User: A tryptophan sits in a loop at this site, beside a proline and a tyrosine. The target is a plasmid stabilization protein from Methanomicrobiales, and the design is a 93-residue minibinder.

Target: MTYTLFWTRRSEKDLAKLSADQADRIVTKIESIADDPHRTAEPCEGYPWYHQRVGKYRAVLTIDDTDLKIWVLKVGLRKNVYDR

Starting binder: MTEKELVEKAKAILKEVFKRNGIKLKAELKKELLKSGRIFRSLDVNGIPIDLAGDPENMPRSGKFVFLFDIFQNFGDLMTKEDSKRLFSIADQ

Here is the predicted structure of the unmutated complex.
């Protein structure tokens, strides 16, 4: 079962701030989990979203199991993604 | 839920949050016609544009959630945990 990936305007801007190598690593990792995102993505306690670690970065995700959709909401340095 | 309904529900929460923090809320819907012919829609909250996407006559849950998350990212420091729960509950209405 494969989820379809979508990137918000915010997450696209986040990627654009990174080097091409870093952005490619993040995109590649998120694409690699699309078959089973619950295997590695971790729920954020108290919030209705998940995060996926990619090196020193984290991607904030929604995972819609009904429509098989993943939305990447934000990408940031690991310590800053949950630090409002 | 329509885009207008989503915006009004979010503004009601923001008004309470901003008032409690001594901040005057200024919120205005903005539209921009892009060269592609696409209309870019946002809610400008005190100078910060919050993206609106999806069908404005029937907002999908994912589109509502993107908008509400963007509000939280910009103003979550002003919110209690209860405020944020109320905010995200809008996505399920």
């Amino acid at each position: 079962m494969t989820y379809t990936l979508f990137w918000t305007r915010r997450s696209e801007k986040d990627l654009a701030k990174l080097s091409a190598d870093q952005a490619d690593r993040i995109v590649t990792k998120i694409e690699s989990i699309a078959d089973d995102p619950h295997r590695t993505a971790e729920p954020c306690e108290g919030y209705p979203w998940y995060h996926q670690r990619v090196g020193k970065y984290r991607a904030v995700l929604t995972i819609d199991d009904t429509d098989l959709k993943i939305w990447v909401l934000k990408v940031g340095l690991r310590k800053n993604v949950y630090d409002r | 839920m329509t885009e207008k309904e989503l915006v009004e529900k979010a503004k009601a929460i923001l008004k309470e949050v901003f008032k409690r923090n001594g901040i005057k809320l200024k919120a205005e819907l903005k539209k921009e016609l892009l060269k592609s012919g696409r209309i870019f829609r946002s809610l400008d909250v005190n100078g910060i544009p919050i993206d609106l996407a999806g069908d404005p006559e029937n907002m999908p849950r994912s589109g509502k959630f993107v908008f509400l998350f963007d509000i939280f990212q910009n103003f979550g420091d002003l919110m209690t945990k209860e405020d944020s729960k109320r905010l995200f509950s809008i996505a399920d209405q």

Expert: Every structure and binding effect discussed here is computed, and none is measured. The starting binder has no reliably predicted placement on the target.

User: What does F to N at position 40 of the binder do?

Expert: The mutant ties with the start in silico. Neither version of this second-strand residue gives a dependable pose, so there are no contacts to compare. The start remains the current lead.

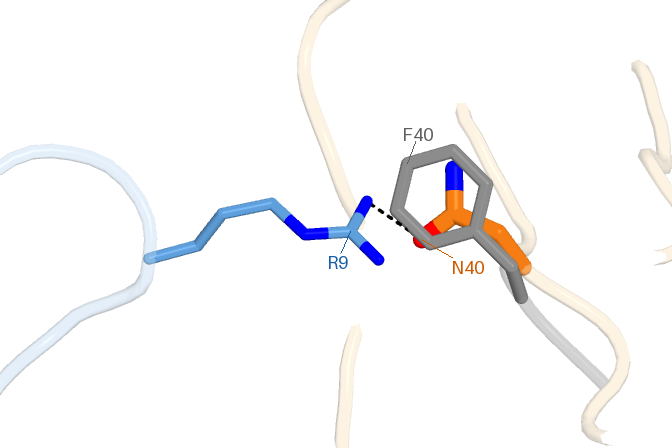
F to N at position 40 near target R9, with the old side chain gray, the new one orange and target residues blue. Here and below, any dashes link polar atoms that lie close in one sampled model; the discussion ignores those that don't recur across predictions.

User: And P to E at position 60?

Expert: It outperforms the start in silico and becomes the current lead. The binder now takes a defined pose, with this loop glutamate forming a salt bridge to target K69, though close to the negative charge of target D67. Either the new charge or relief from proline's backbone constraint could be responsible.

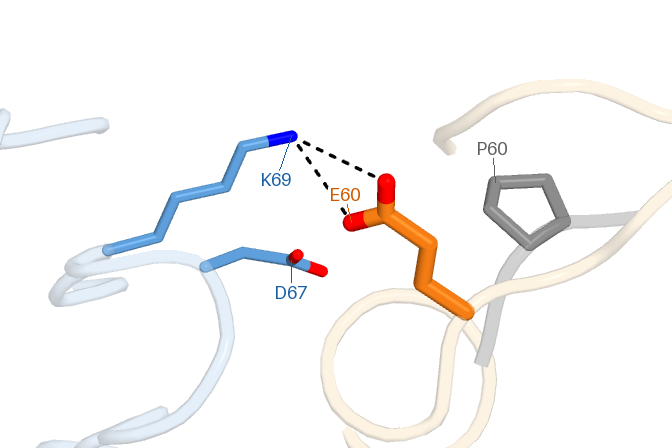
P to E at position 60, with target D67 and K69.

User: What about N to Y at position 74?

Expert: It performs about as well as the current lead and is not kept. In the binder's second helix, asparagine only grazes target R10, and tyrosine only grazes R10 and R84. Contacts shift elsewhere, including new packing of binder F65 against target W49 and L73, without a net benefit.

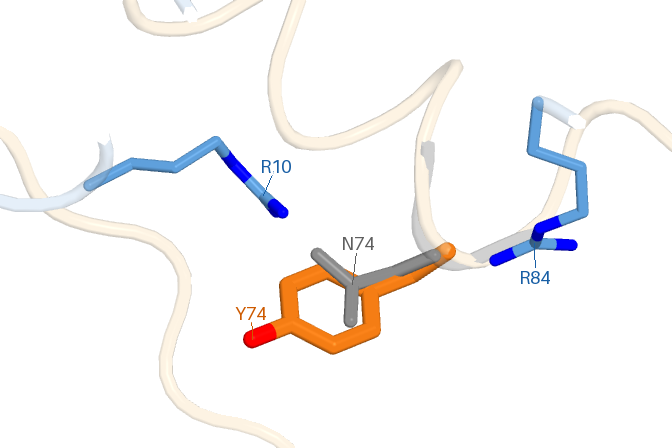
N to Y at position 74, with target R10 and R84.

User: And N to H at position 74?

Expert: Another tie leaves the current lead in place. A glancing contact with target R10 gives way to a backbone hydrogen bond with target R84, which apparently adds little.

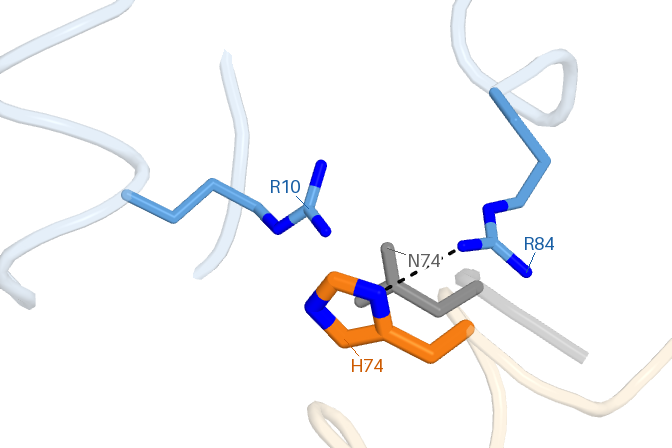
N to H at position 74, with target R10 and R84.

User: How does Q to W at position 73 fare?

Expert: It comes out level, so glutamine stays. Tryptophan retains this helix position's packing against target R10 and K74, reaches V81 and R84, and adds a backbone hydrogen bond to R84. The contacts do not explain why the broader footprint brings no gain.

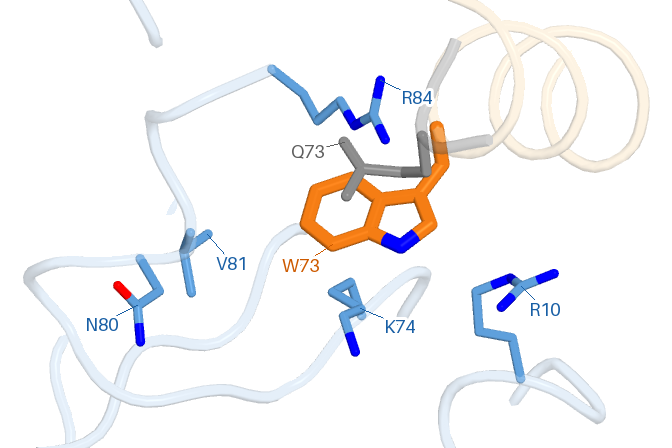
Q to W at position 73, with target R10, K74, V81 and R84.

User: What about G to Q at position 76?

Expert: The ranking hardly moves, and glycine stays. This helix position trades a faint contact with target R84 for one with Y82, while binder F72 loses packing against R84.

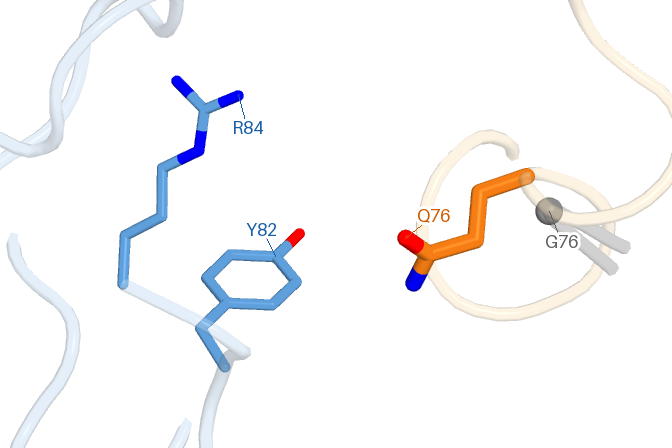
G to Q at position 76, with target Y82 and R84.

User: And D to E at position 51?

Expert: This mutant outperforms the current lead in silico by a wide margin and replaces it. Aspartate, in the binder's third strand, rests against target R9, whereas glutamate packs against target T8 and hydrogen-bonds to the R9 backbone. The charge is unchanged, so the extra methylene probably supplies the reach for that bond. Binder L34 also gains packing against R9, and binder R38 forms a salt bridge with target E12, although binder S62 loses its hydrogen bond to target W71.

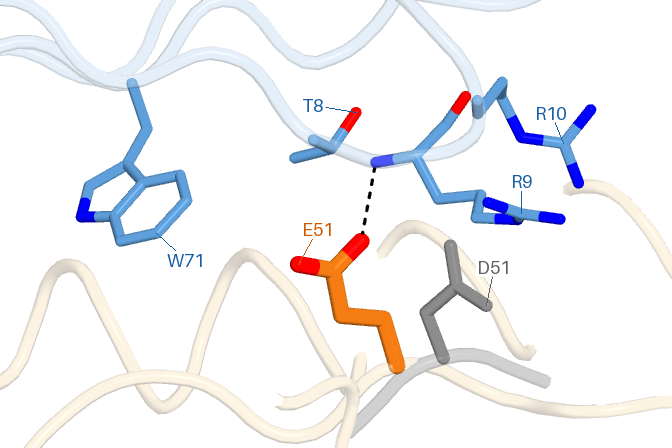
D to E at position 51, with target T8, R9, R10 and W71.

User: What does E to N at position 51 do?

Expert: It underperforms sharply in silico, so glutamate stays. The pose that held it against target T8 and R9 gives way to no reliable placement at all. Asparagine is shorter and neutral, and together with the aspartate result this suggests that length matters, perhaps along with charge.

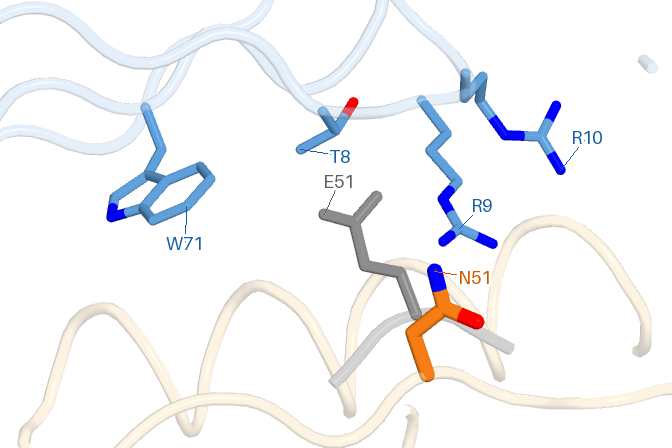
E to N at position 51, with target T8, R9, R10 and W71.

User: How about F to W at position 72?

Expert: In silico, it outperforms the current lead and is carried forward. From the second helix, phenylalanine only skims target Y47 and R84. Tryptophan packs against both and against W49, the target's loop tryptophan, and makes a backbone hydrogen bond to R84. Its larger ring plausibly spans a gap to this aromatic patch.

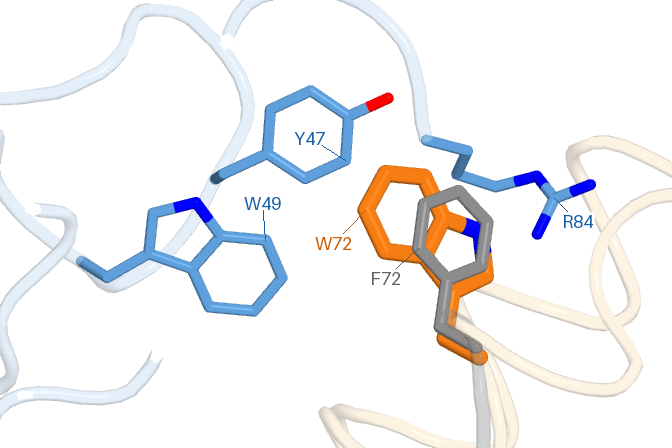
F to W at position 72, with target Y47, W49 and R84.

User: And F to V at position 40?

Expert: The two are about even, and phenylalanine is retained. Valine gives up most of the ring's contact with target R9, suggesting that this packing contributes little.

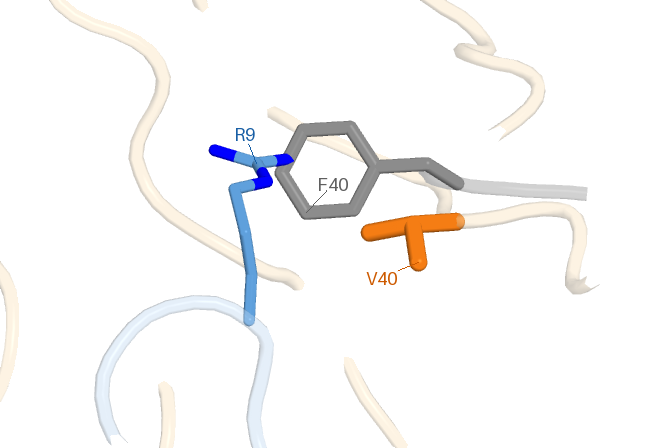
F to V at position 40, with target R9.

User: What about E to S at position 60?

Expert: It matches the current lead without replacing it. Serine loses the salt bridge to target K69 but also removes a negative charge near target D64 and D67, which it scarcely reaches. The lost attraction and relieved repulsion may cancel.

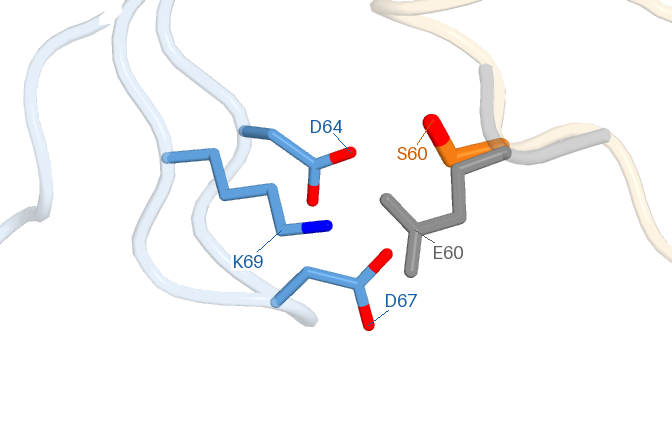
E to S at position 60, with target D64, D67 and K69.

User: How does R to Y at position 61 fare?

Expert: There is no clear change, so arginine stays. In the second helix it brushes target P48 and D64, while tyrosine lies against D64. Other contacts form nearby, but binder Q73 loses its hydrogen bond to target K74, possibly offsetting them.

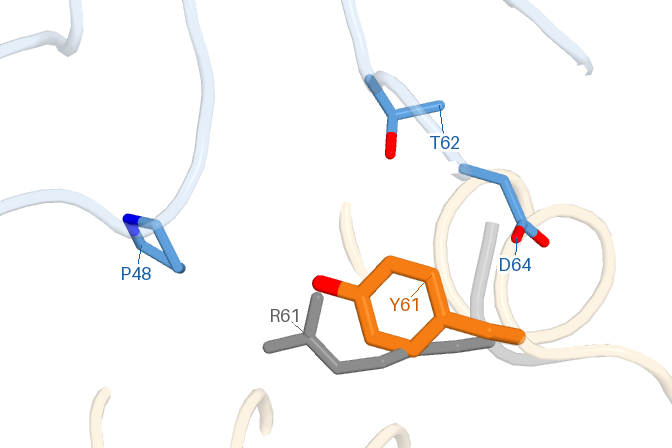
R to Y at position 61, with target P48, T62 and D64.

User: And E to Y at position 60?

Expert: This mutant also ties and is set aside. Tyrosine keeps the packing against target K69, loses the salt bridge and the nearby charge repulsion, and hydrogen-bonds to target W71. The binder's loop seems to tolerate quite different chemistry.

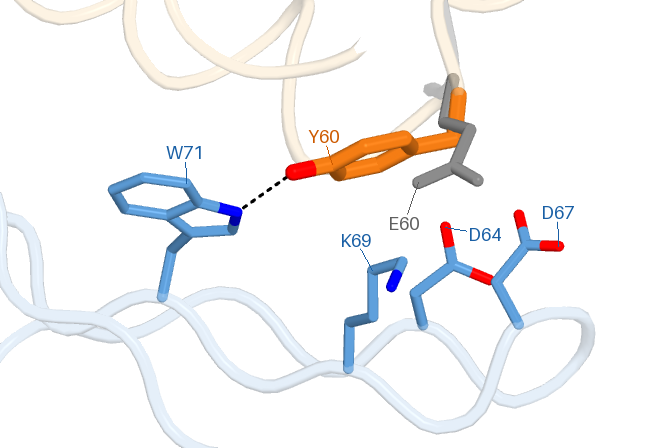
E to Y at position 60, with target D64, D67, K69 and W71.

User: What does L to K at position 33 do?

Expert: It makes no appreciable difference, and leucine remains. Neither residue at this first-strand position holds a consistent contact with the target.

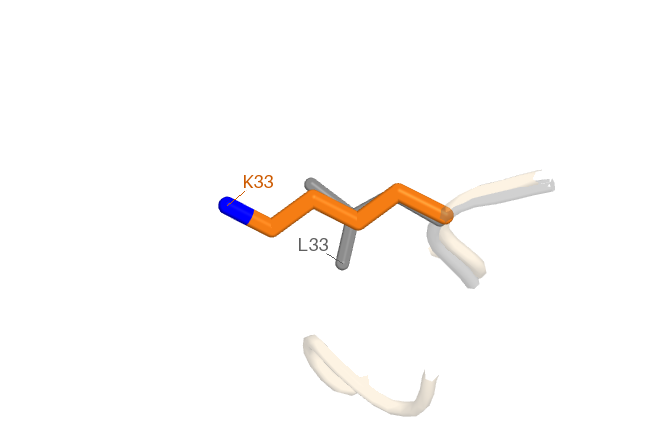
L to K at position 33, with no target residue close enough to draw.

User: And F to I at position 65?

Expert: The substitution outperforms the current lead in silico and is kept. Phenylalanine in the second helix packs against target P48, while isoleucine meets both P48 and T62. Binder F88 also gains contact with P48, so the smaller, branched side chain may let the surfaces fit more closely.

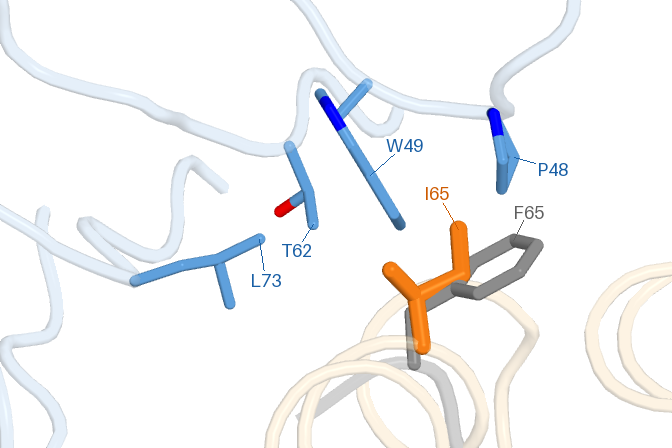
F to I at position 65, with target P48, W49, T62 and L73.

User: What about G to D at position 76?

Expert: It ranks alongside the current lead and is not adopted. Aspartate turns a marginal contact with target R84 into a salt bridge, but binder W72 exchanges its packing against R84 for target Y82. The result may be a rearrangement with no net gain.

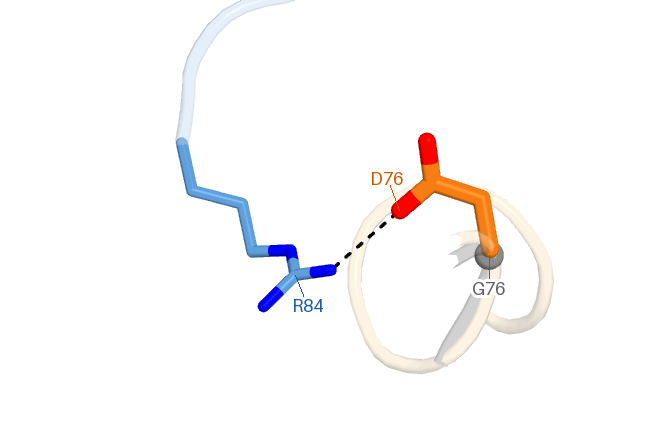
G to D at position 76, with target R84.

User: And E to T at position 60?

Expert: Performance is essentially unchanged, so glutamate stays. Threonine drops the bridge to target K69 and only grazes D64 and D67, while binder S62 gains a hydrogen bond and packing with target T62. Since serine, tyrosine and threonine all match glutamate, the earlier gain may owe more to removing proline than to the bridge, although these comparisons use later leads.

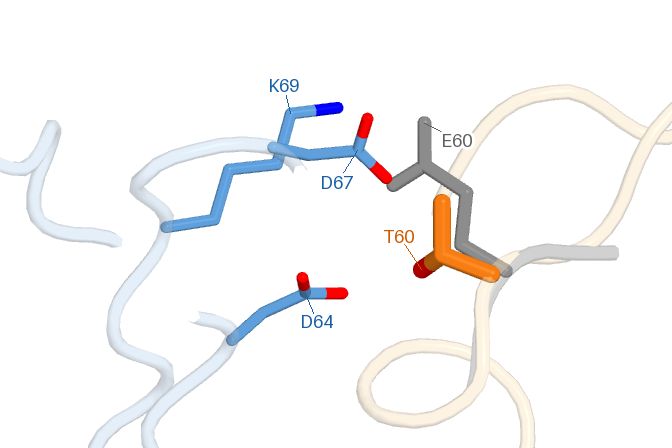
E to T at position 60, with target D64, D67 and K69.

User: Which design is best overall?

Expert: It combines P to E at position 60, D to E at position 51, F to W at position 72 and F to I at position 65. It far outperforms the start in silico, with a confidently predicted interface.

Final binder: MTEKELVEKAKAILKEVFKRNGIKLKAELKKELLKSGRIFRSLDVNGIPIELAGDPENMERSGKIVFLFDIWQNFGDLMTKEDSKRLFSIADQ

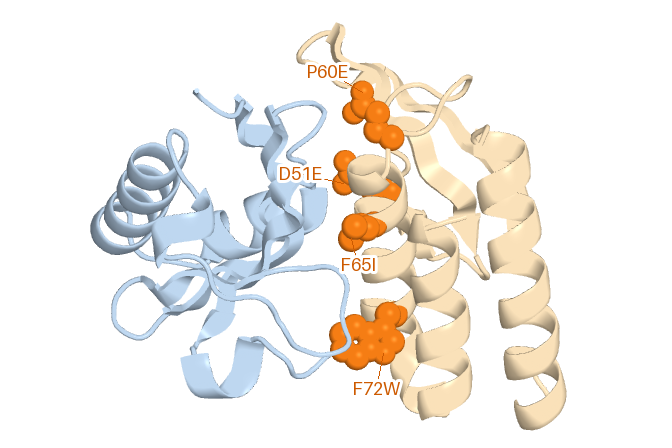
The final complex, with the target pale blue, the binder pale orange and side chains that differ from the start as orange spheres.

User: What does this target want from a binder?

Expert: The predictions favor glutamate at binder position 51, long enough to reach the backbone of target R9. They also favor a large aromatic, tryptophan, at position 72 against target Y47, W49 and R84, and a compact hydrophobic residue, isoleucine, at position 65 against target P48 and T62. Position 60 accepts several polar side chains.

Binder V66, F69 and F88 complete the modelled packing over the target surface around W49, W71 and L73. Binder R38, D70 and D77 form salt bridges with target E12, R10 and R84, respectively, though no substitution tests these packing or charged positions.

The predictions argue against a shorter side chain at binder position 51, proline at 60, and phenylalanine at 65 or 72. They give no reason to add bulk at 73, 74 or 76, where extra contacts leave predicted binding about the same.